# Shaping a minibinder's interface with a bacterial ester cyclase

The target is a bacterial ester cyclase: MDNLTEIYLNYLGCLNDKDWRQLADFVSADVIHNGRRLGIDGYREMLIGNYRDIPDLRFEPELLVVQDTYVACRLSFRCTPTGEFLGLPVNGKKIRFAENVFYEFQEGKITEVWSVVDKAAIEKQL

The starting design is a 90-residue minibinder: SDYFGPGDMTAEQVSRELKKIRDRLRAALSSGLSKSQKESLKSDTREIASRAGKDPILQMMFYFLIQMIEQGEKIGAAIRLVDRMIAVVN

In silico complex, binder last:
């Protein structure tokens, strides 16, 4: 329980450091993201793409609940998508939004991720 | 409890209600959710959540499920979330 909290915060650190080699320490080879089996390679490619589209992206936890093998987190973002983001013409405007994410862990690694971005909040800023 | 309303559901009752939600999501997997289906599912899910007790993880899962239903884009993922909620309850 305390251990999973530490693992999750280290995982966020890994993302923020863009340490793609270390990502496999936190993410299962067979990881499923929003019902799609991306696997570690697909998951890494998704994150690399996110940083390409949003160079100042930073994952900051705002609310964190950890119980058993589950993590629920509200992530807060303040960042500048350079073009379209979620089909919205953000085009270099600095925006603030949240993502609610639910994770299942097995043996200290993420096996499944459910993610919802508050797109409506972004729309109101454009 | 002290409010004038139905008491909390047992784990068995919560599980049964979640299975009904799952069946409705499965039925919409290929066709998507209509606006009225979204409103009905959200309302029913909120009712279950209000009577499912105070487990923080389960309550966060209810919250996530409601958001996924509203968006209606990832019904398969929502079904998988309900499966995990049933496992948490049992």
């Amino acid at each position: 329980m305390d251990n999973l909290t530490e693992i999750y915060l280290n995982y966020l650190g890994c993302l923020n450091d863009k340490d793609w080699r270390q990502l496999a320490d936190f993410v299962s080879a067979d990881v499923i993201h929003n019902g799609r089996r991306l696997g570690i390679d697909g998951y890494r490619e998704m994150l690399i793409g996110n940083y390409r589209d949003i160079p100042d992206l930073r994952f900051e936890p705002e609310l964190l609940v950890v119980q058993d093998t589950y993590v629920a987190c509200r992530l807060s973002f303040r960042c500048t998508p350079t073009g379209e983001f979620l089909g919205l013409p953000v085009n270099g405007k600095k925006i603030r939004f949240a993502e609610n994410v639910f994770y299942e862990f097995q043996e200290g690694k993420i096996t499944e991720v459910w993610s919802v971005v508050d797109k409506a909040a972004i729309e109101k800023q454009l | 409890s002290d409010y004038f309303g139905p008491g909390d559901m047992t784990a068995e009752q919560v599980s049964r209600e979640l299975k009904k939600i799952r069946d409705r999501l499965r039925a919409a997997l290929s066709s998507g959710l209509s606006k009225s289906q979204k409103e009905s599912l959200k309302s029913d899910t909120r009712e279950i959540a209000s009577r499912a007790g105070k487990d923080p993880i389960l309550q966060m899962m209810f919250y996530f499920l409601i958001q996924m239903i509203e968006q209606g884009e990832k019904i398969g993922a929502a079904i998988r979330l309900v499966d995990r909620m049933i496992a948490v309850v049992n």

Every structure and effect described here comes from computational prediction, not measurement.

## Along helices 3 and 4

Adding Y63Q + A87K to the binder should make binding tighter. In helix 3, Tyr63 only grazes the target's Arg74 and Asn100, and glutamine makes no lasting contact. In helix 4, Lys87 just reaches target Tyr70, while binder Met60 gains contact with target Leu63. These small shifts don't clearly explain the gain. This design becomes the baseline, the best so far, on which further substitutions are made.

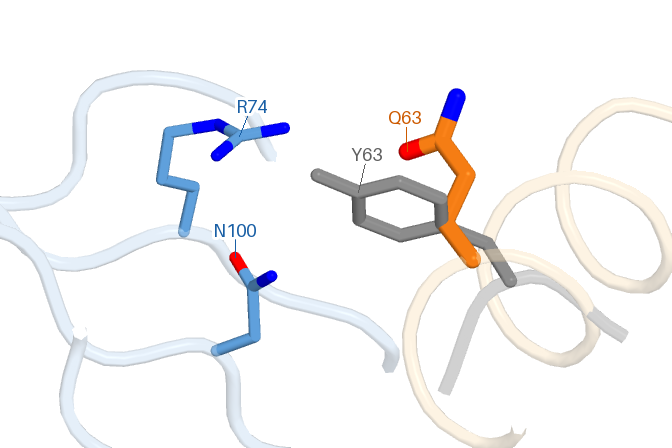
Y63Q near target Arg74 and Asn100, with the old side chain gray, the new one orange and target residues blue. These views use one predicted model apiece and draw its polar contacts as dashes; the text goes by what most predictions agree on, which may be fewer bonds.

The binder bearing M61R + M68Q + L81F + R84K is predicted to fall far below the baseline. Met61, Met68 and Leu81 normally cover the target's Phe102, Trp114 and Val116, while Arg84 forms salt bridges with its Glu104 and Glu112. The variant cannot be placed reliably, but putting polar groups against a hydrophobic patch is one plausible cost.

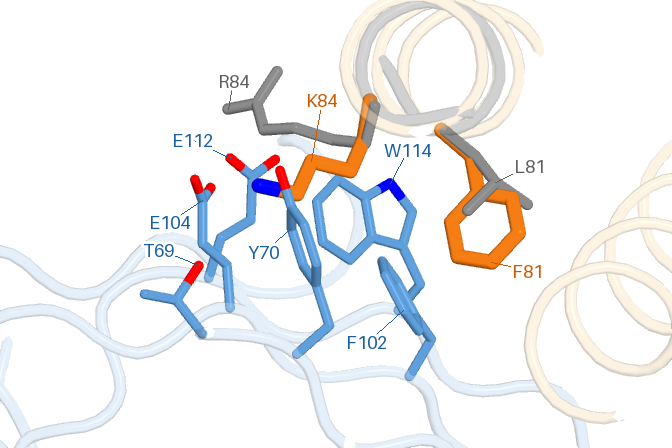
R84K and L81F, overlaid on the baseline pose, near target Phe102, Glu104, Glu112 and Trp114.

For this binder, M60G + R80M is expected to hinder binding severely. Glycine removes the side chain that rests on target Leu63, Val65 and Ala72, and methionine cannot reproduce Arg80's salt bridge to target Glu112. No convincing bound arrangement emerges, and either loss could be responsible.

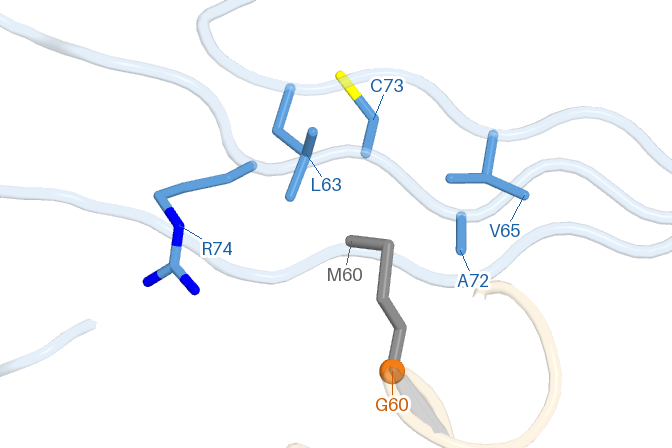
M60G, overlaid on the baseline pose, near target Leu63, Val65 and Ala72.

Adding I57M + R84L should make binding much weaker. Met57 keeps isoleucine's partners and extends to target Val66, Val71 and Ala72. Leu84 lies against the target's aromatic rings but gives up both salt bridges, and binder Arg80 leaves target Trp114. Extra hydrophobic contact apparently cannot replace the charge pairing.

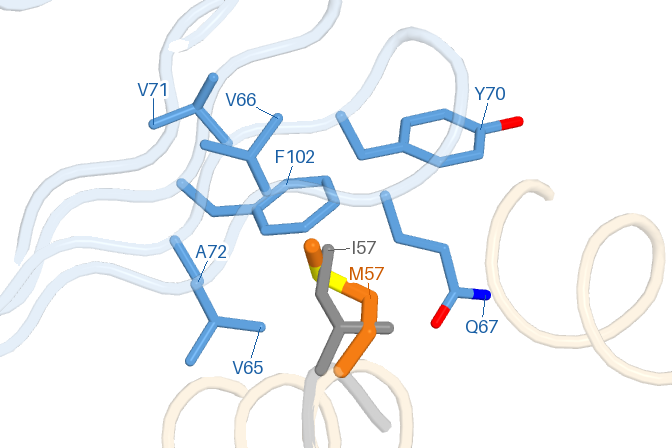
I57M among target Val65, Gln67, Tyr70, Ala72 and Phe102.

With P56Y + M60W, predicted binding roughly matches the baseline. Trp60 meets the same target residues as methionine (Leu63, Val65 and Ala72), suggesting room for a larger hydrophobic group. Tyr56 loses proline's faint contact with target Val65, and binder Gln67 slips off target Val116. Neither substitution is kept.

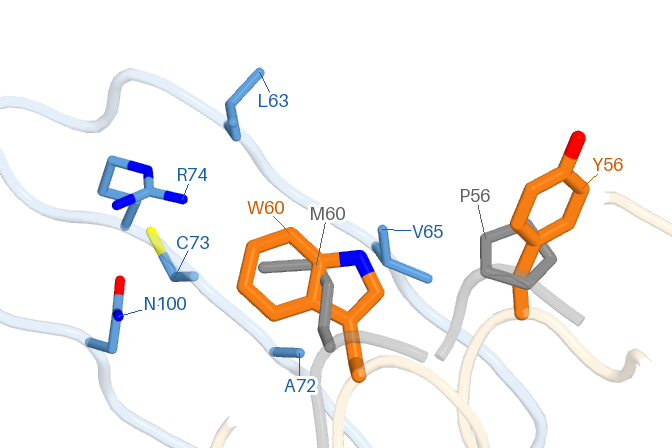
M60W and P56Y beside target Leu63, Val65 and Ala72.

I57Q + R84H greatly hinders predicted binding. Gln57 hydrogen-bonds to target Gln67 and Asp68 but gives up isoleucine's contacts with target Val65 and Phe102. His84 trades two salt bridges for hydrogen bonds to target Tyr70 and Glu112. The new polar contacts seem poor compensation.

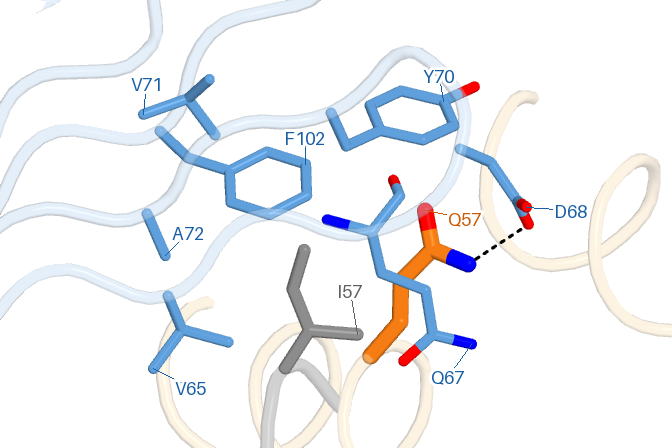
I57Q near target Val65, Gln67, Asp68 and Tyr70.

## Around the target's Phe102 and Trp114

Adding R80H + L81W should weaken binding sharply, and it leaves the binder's placement uncertain. Histidine is shorter than Arg80 and mostly neutral, making it a poor partner for target Glu112. Tryptophan may also be too bulky for Leu81's place against target Phe102 and Trp114.

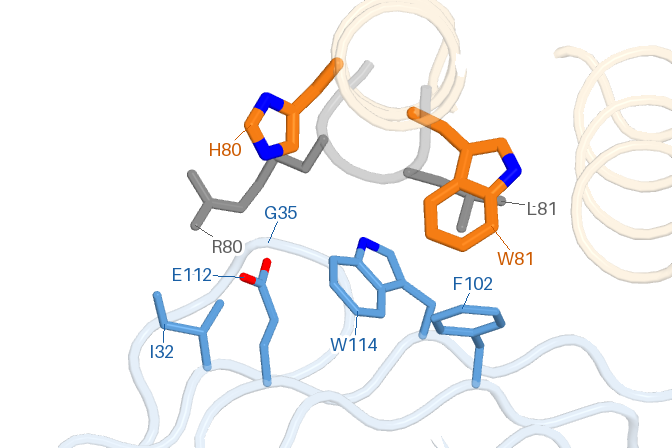
R80H and L81W beside target Phe102, Glu112 and Trp114.

The binder bearing F64H + Q67K is predicted to underperform the baseline badly. Phe64 normally lies across target Asn100, Val101 and Phe102, while binder Gln67 hydrogen-bonds to that same asparagine. A more polar ring and a new charge could upset both interactions, though there is no dependable structure to check.

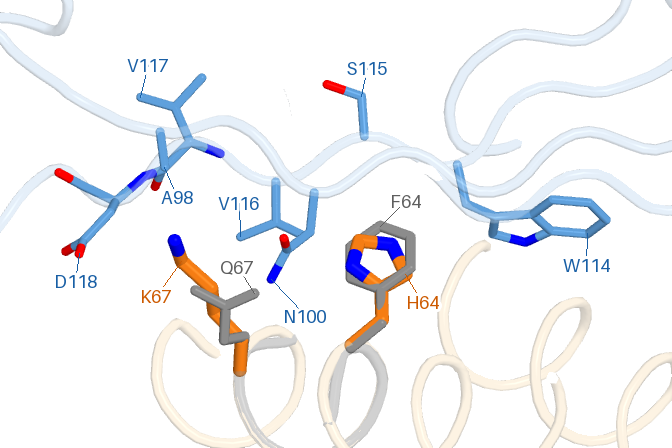
F64H and Q67K, overlaid on the baseline pose, near target Asn100, Trp114 and Val116.

For this binder, M61L + A77Y is expected to be very damaging. Leu61 retains methionine's contact with target Phe102. Tyr77 reaches the target's Asn34–Gly35 loop and hydrogen-bonds there, but Ala77's backbone hydrogen bond to target Trp114 disappears, as does binder Lys74's contact with Asn34. The large ring may hold this end of helix 4 away from the target.

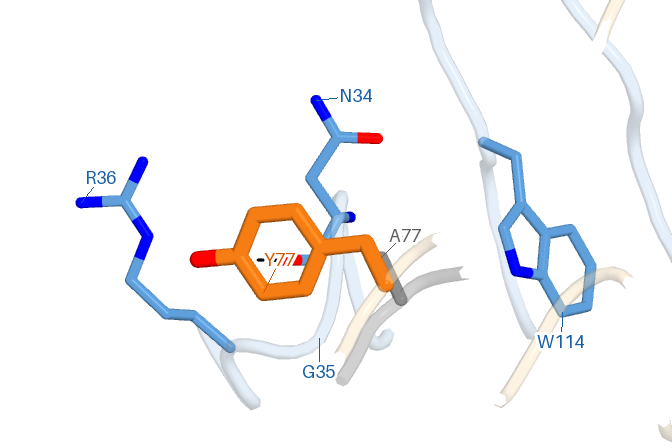
A77Y beside target Asn34, Gly35 and Trp114.

## The target's glutamate pair and its neighbors

Adding M68L + R84E should make binding far weaker. Glu84 brings a negative charge to where arginine pairs with target Glu104 and Glu112, so repulsion is likely. Leucine may also lack Met68's reach toward target Trp114 and Val116. The modelled complex is too uncertain to confirm either idea.

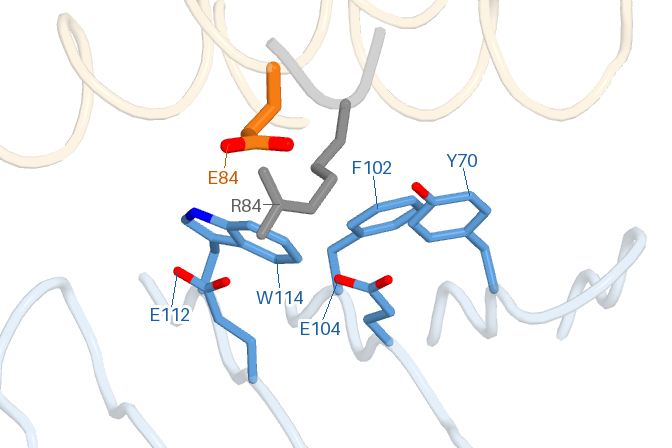
R84E near target Glu104, Glu112 and Trp114.

The design carrying Q71M + R84E also trails far behind the baseline in predicted binding, with no settled position on the target. It repeats the charge reversal and removes the Gln71 amide that hydrogen-bonds to the backbone of target Val117. The shared R84E is a natural suspect, although neither design isolates it.

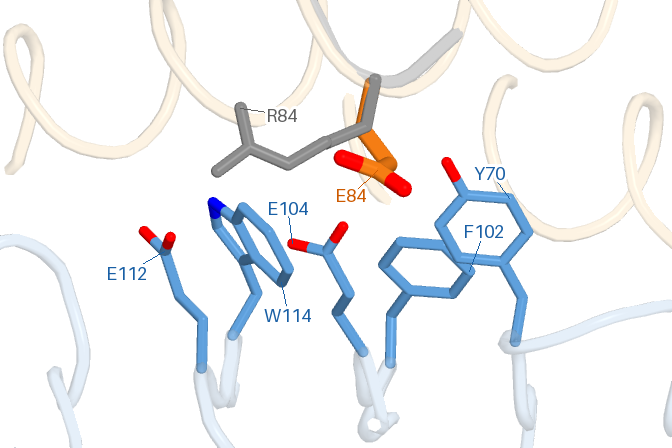
R84E, overlaid on the baseline pose, near target Tyr70, Glu104 and Glu112.

F64N + L81S strongly hinders predicted binding. Phe64 and Leu81 converge on target Phe102 from separate helices, and Leu81 also touches target Trp114. The variant's geometry is unresolved, but two small polar side chains would probably leave these rings poorly covered.

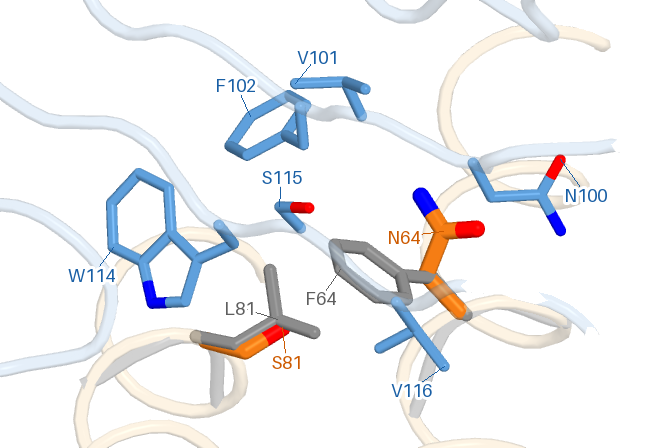
F64N and L81S, overlaid on the baseline pose, near target Asn100, Phe102 and Trp114.

Adding A77I + R80F + R84M + K87T should loosen binding greatly. Helix 4 loses both arginines that pair with the target's glutamates, gains bulk beside target Asn34 and gives up the lysine that brushes target Tyr70. No trustworthy complex results. The missing salt bridges are a plausible cause, though crowding could contribute.

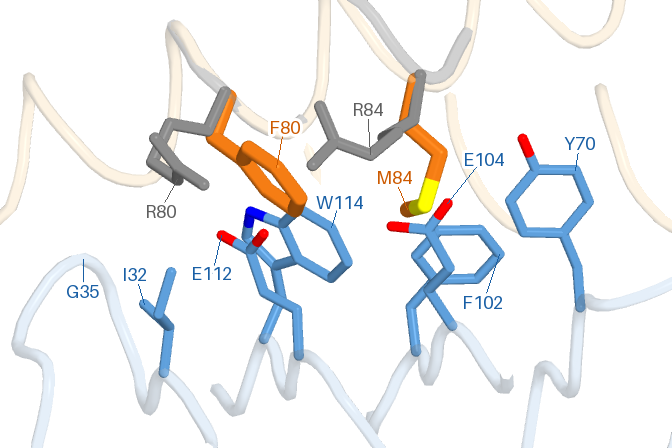
R84M and R80F, overlaid on the baseline pose, near target Glu104, Glu112 and Trp114.

## The binder's loops and adjoining helices

The binder bearing Q71V + A77I is predicted to fare much worse than the baseline. Val71 merely skims target Val116, losing glutamine's hydrogen bond to target Val117. Ile77 still touches target Asn34 but, like Tyr77, loses the backbone bond to target Trp114. Binder Lys74, Arg80 and Leu81 also shed contacts, suggesting that helix 4 sits less snugly.

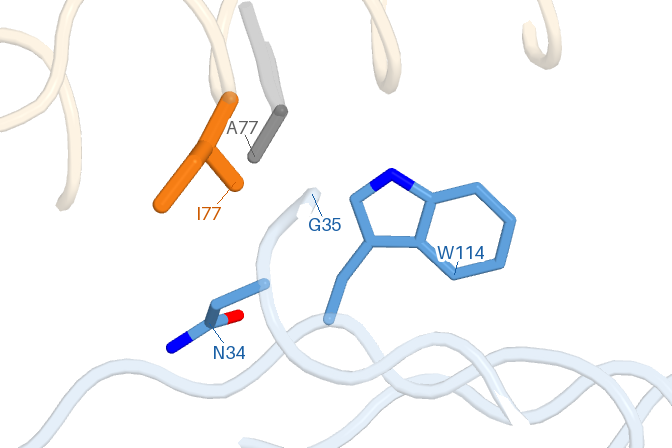
A77I beside target Asn34, Gly35 and Trp114.

For this binder, D55G + F64A + R80E + L81Q is expected to impair binding heavily. Glycine removes the side chain that hydrogen-bonds to target Gln67, Ala64 and Gln81 offer target Phe102 less hydrophobic surface, and Glu80 would face a like charge in target Glu112. With no reliable placement, these possible costs cannot be separated.

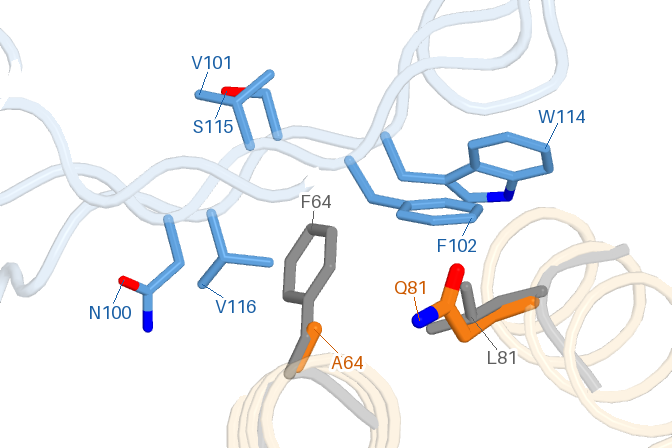
F64A and L81Q, overlaid on the baseline pose, near target Val101, Phe102 and Trp114.

Adding D55M + G76I should make binding tighter. In the loop before helix 3, Met55 leans against target Gln67 where aspartate makes a hydrogen bond. In helix 4, Ile76 lightly touches target Gly35, whereas glycine has no steady partner, and Arg84 gains contact with target Phe102. Replacing a flexible glycine might steady the helix, but either substitution could account for the gain. Both enter the baseline.

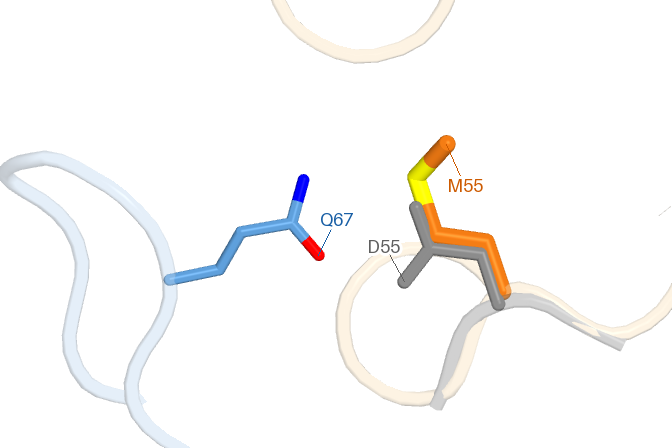
D55M beside target Gln67.

The binder bearing M55N + P56K + I57L + F64I is predicted to outperform this updated baseline. Asn55 restores a hydrogen bond to target Gln67, Lys56 keeps proline's contact with target Val65, and Leu57 retains all of isoleucine's partners. Ile64 holds on to target Asn100, Val101 and Phe102 and adds Val116, which binder Met68 releases. Position 64 therefore seems to need hydrophobic bulk more than an aromatic ring. All four substitutions are kept, with the credit unresolved among them.

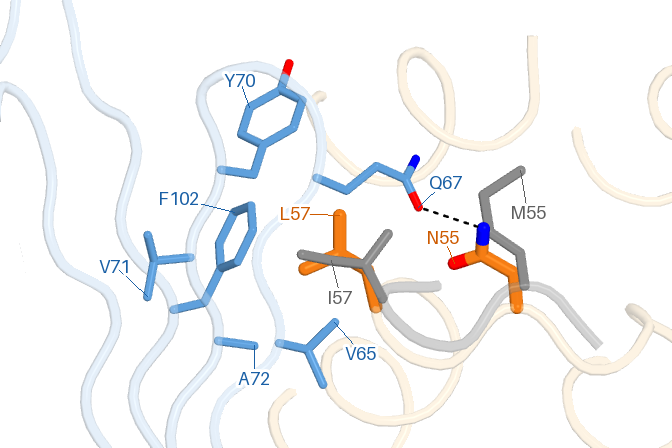
I57L and M55N near target Val65, Gln67, Tyr70 and Phe102.

## The whole interface

The best design carries D55N + P56K + I57L + Y63Q + F64I + G76I + A87K and is predicted to bind far better than the start: SDYFGPGDMTAEQVSRELKKIRDRLRAALSSGLSKSQKESLKSDTREIASRAGKNKLLQMMFQILIQMIEQGEKIIAAIRLVDRMIKVVN

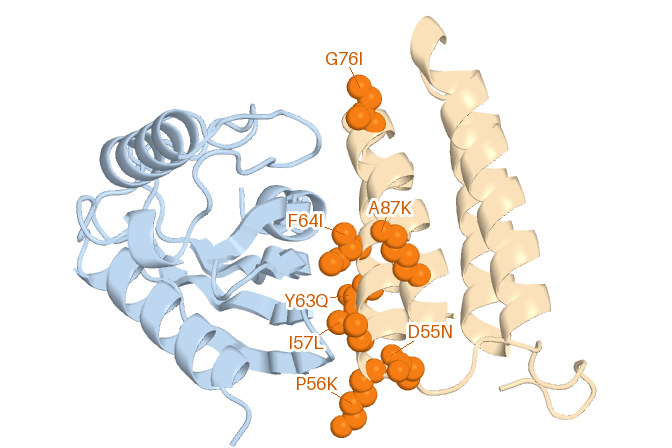
The final complex, with the target pale blue, the binder pale orange and side chains that differ from the start as orange spheres.

Because every variant combines substitutions, preferences at individual positions are inferences. At the center, the predictions favor hydrophobic side chains: binder Leu57, Met61, Ile64, Met68 and Leu81 cover the surface around target Phe102 and Trp114. Binder position 60 accepts methionine or tryptophan against target Leu63, Val65 and Ala72, and Val88 rests on target Tyr70.

Beside this patch, they favor arginines at binder positions 80 and 84, both paired with target Glu112 and the latter also with Glu104. Amides suit binder positions 55, 67 and 71, where they hydrogen-bond to the target's Gln67, Asn100 and Val117 backbone, respectively. A small alanine at 77 appears to let the binder's backbone reach target Trp114.

The predictions argue against replacing either arginine, enlarging position 77, removing the amide at 67 or 71, or putting small or polar residues in the hydrophobic center. The binder's peripheral positions, including 55, 56, 63, 76 and 87, appear to leave more room for variation.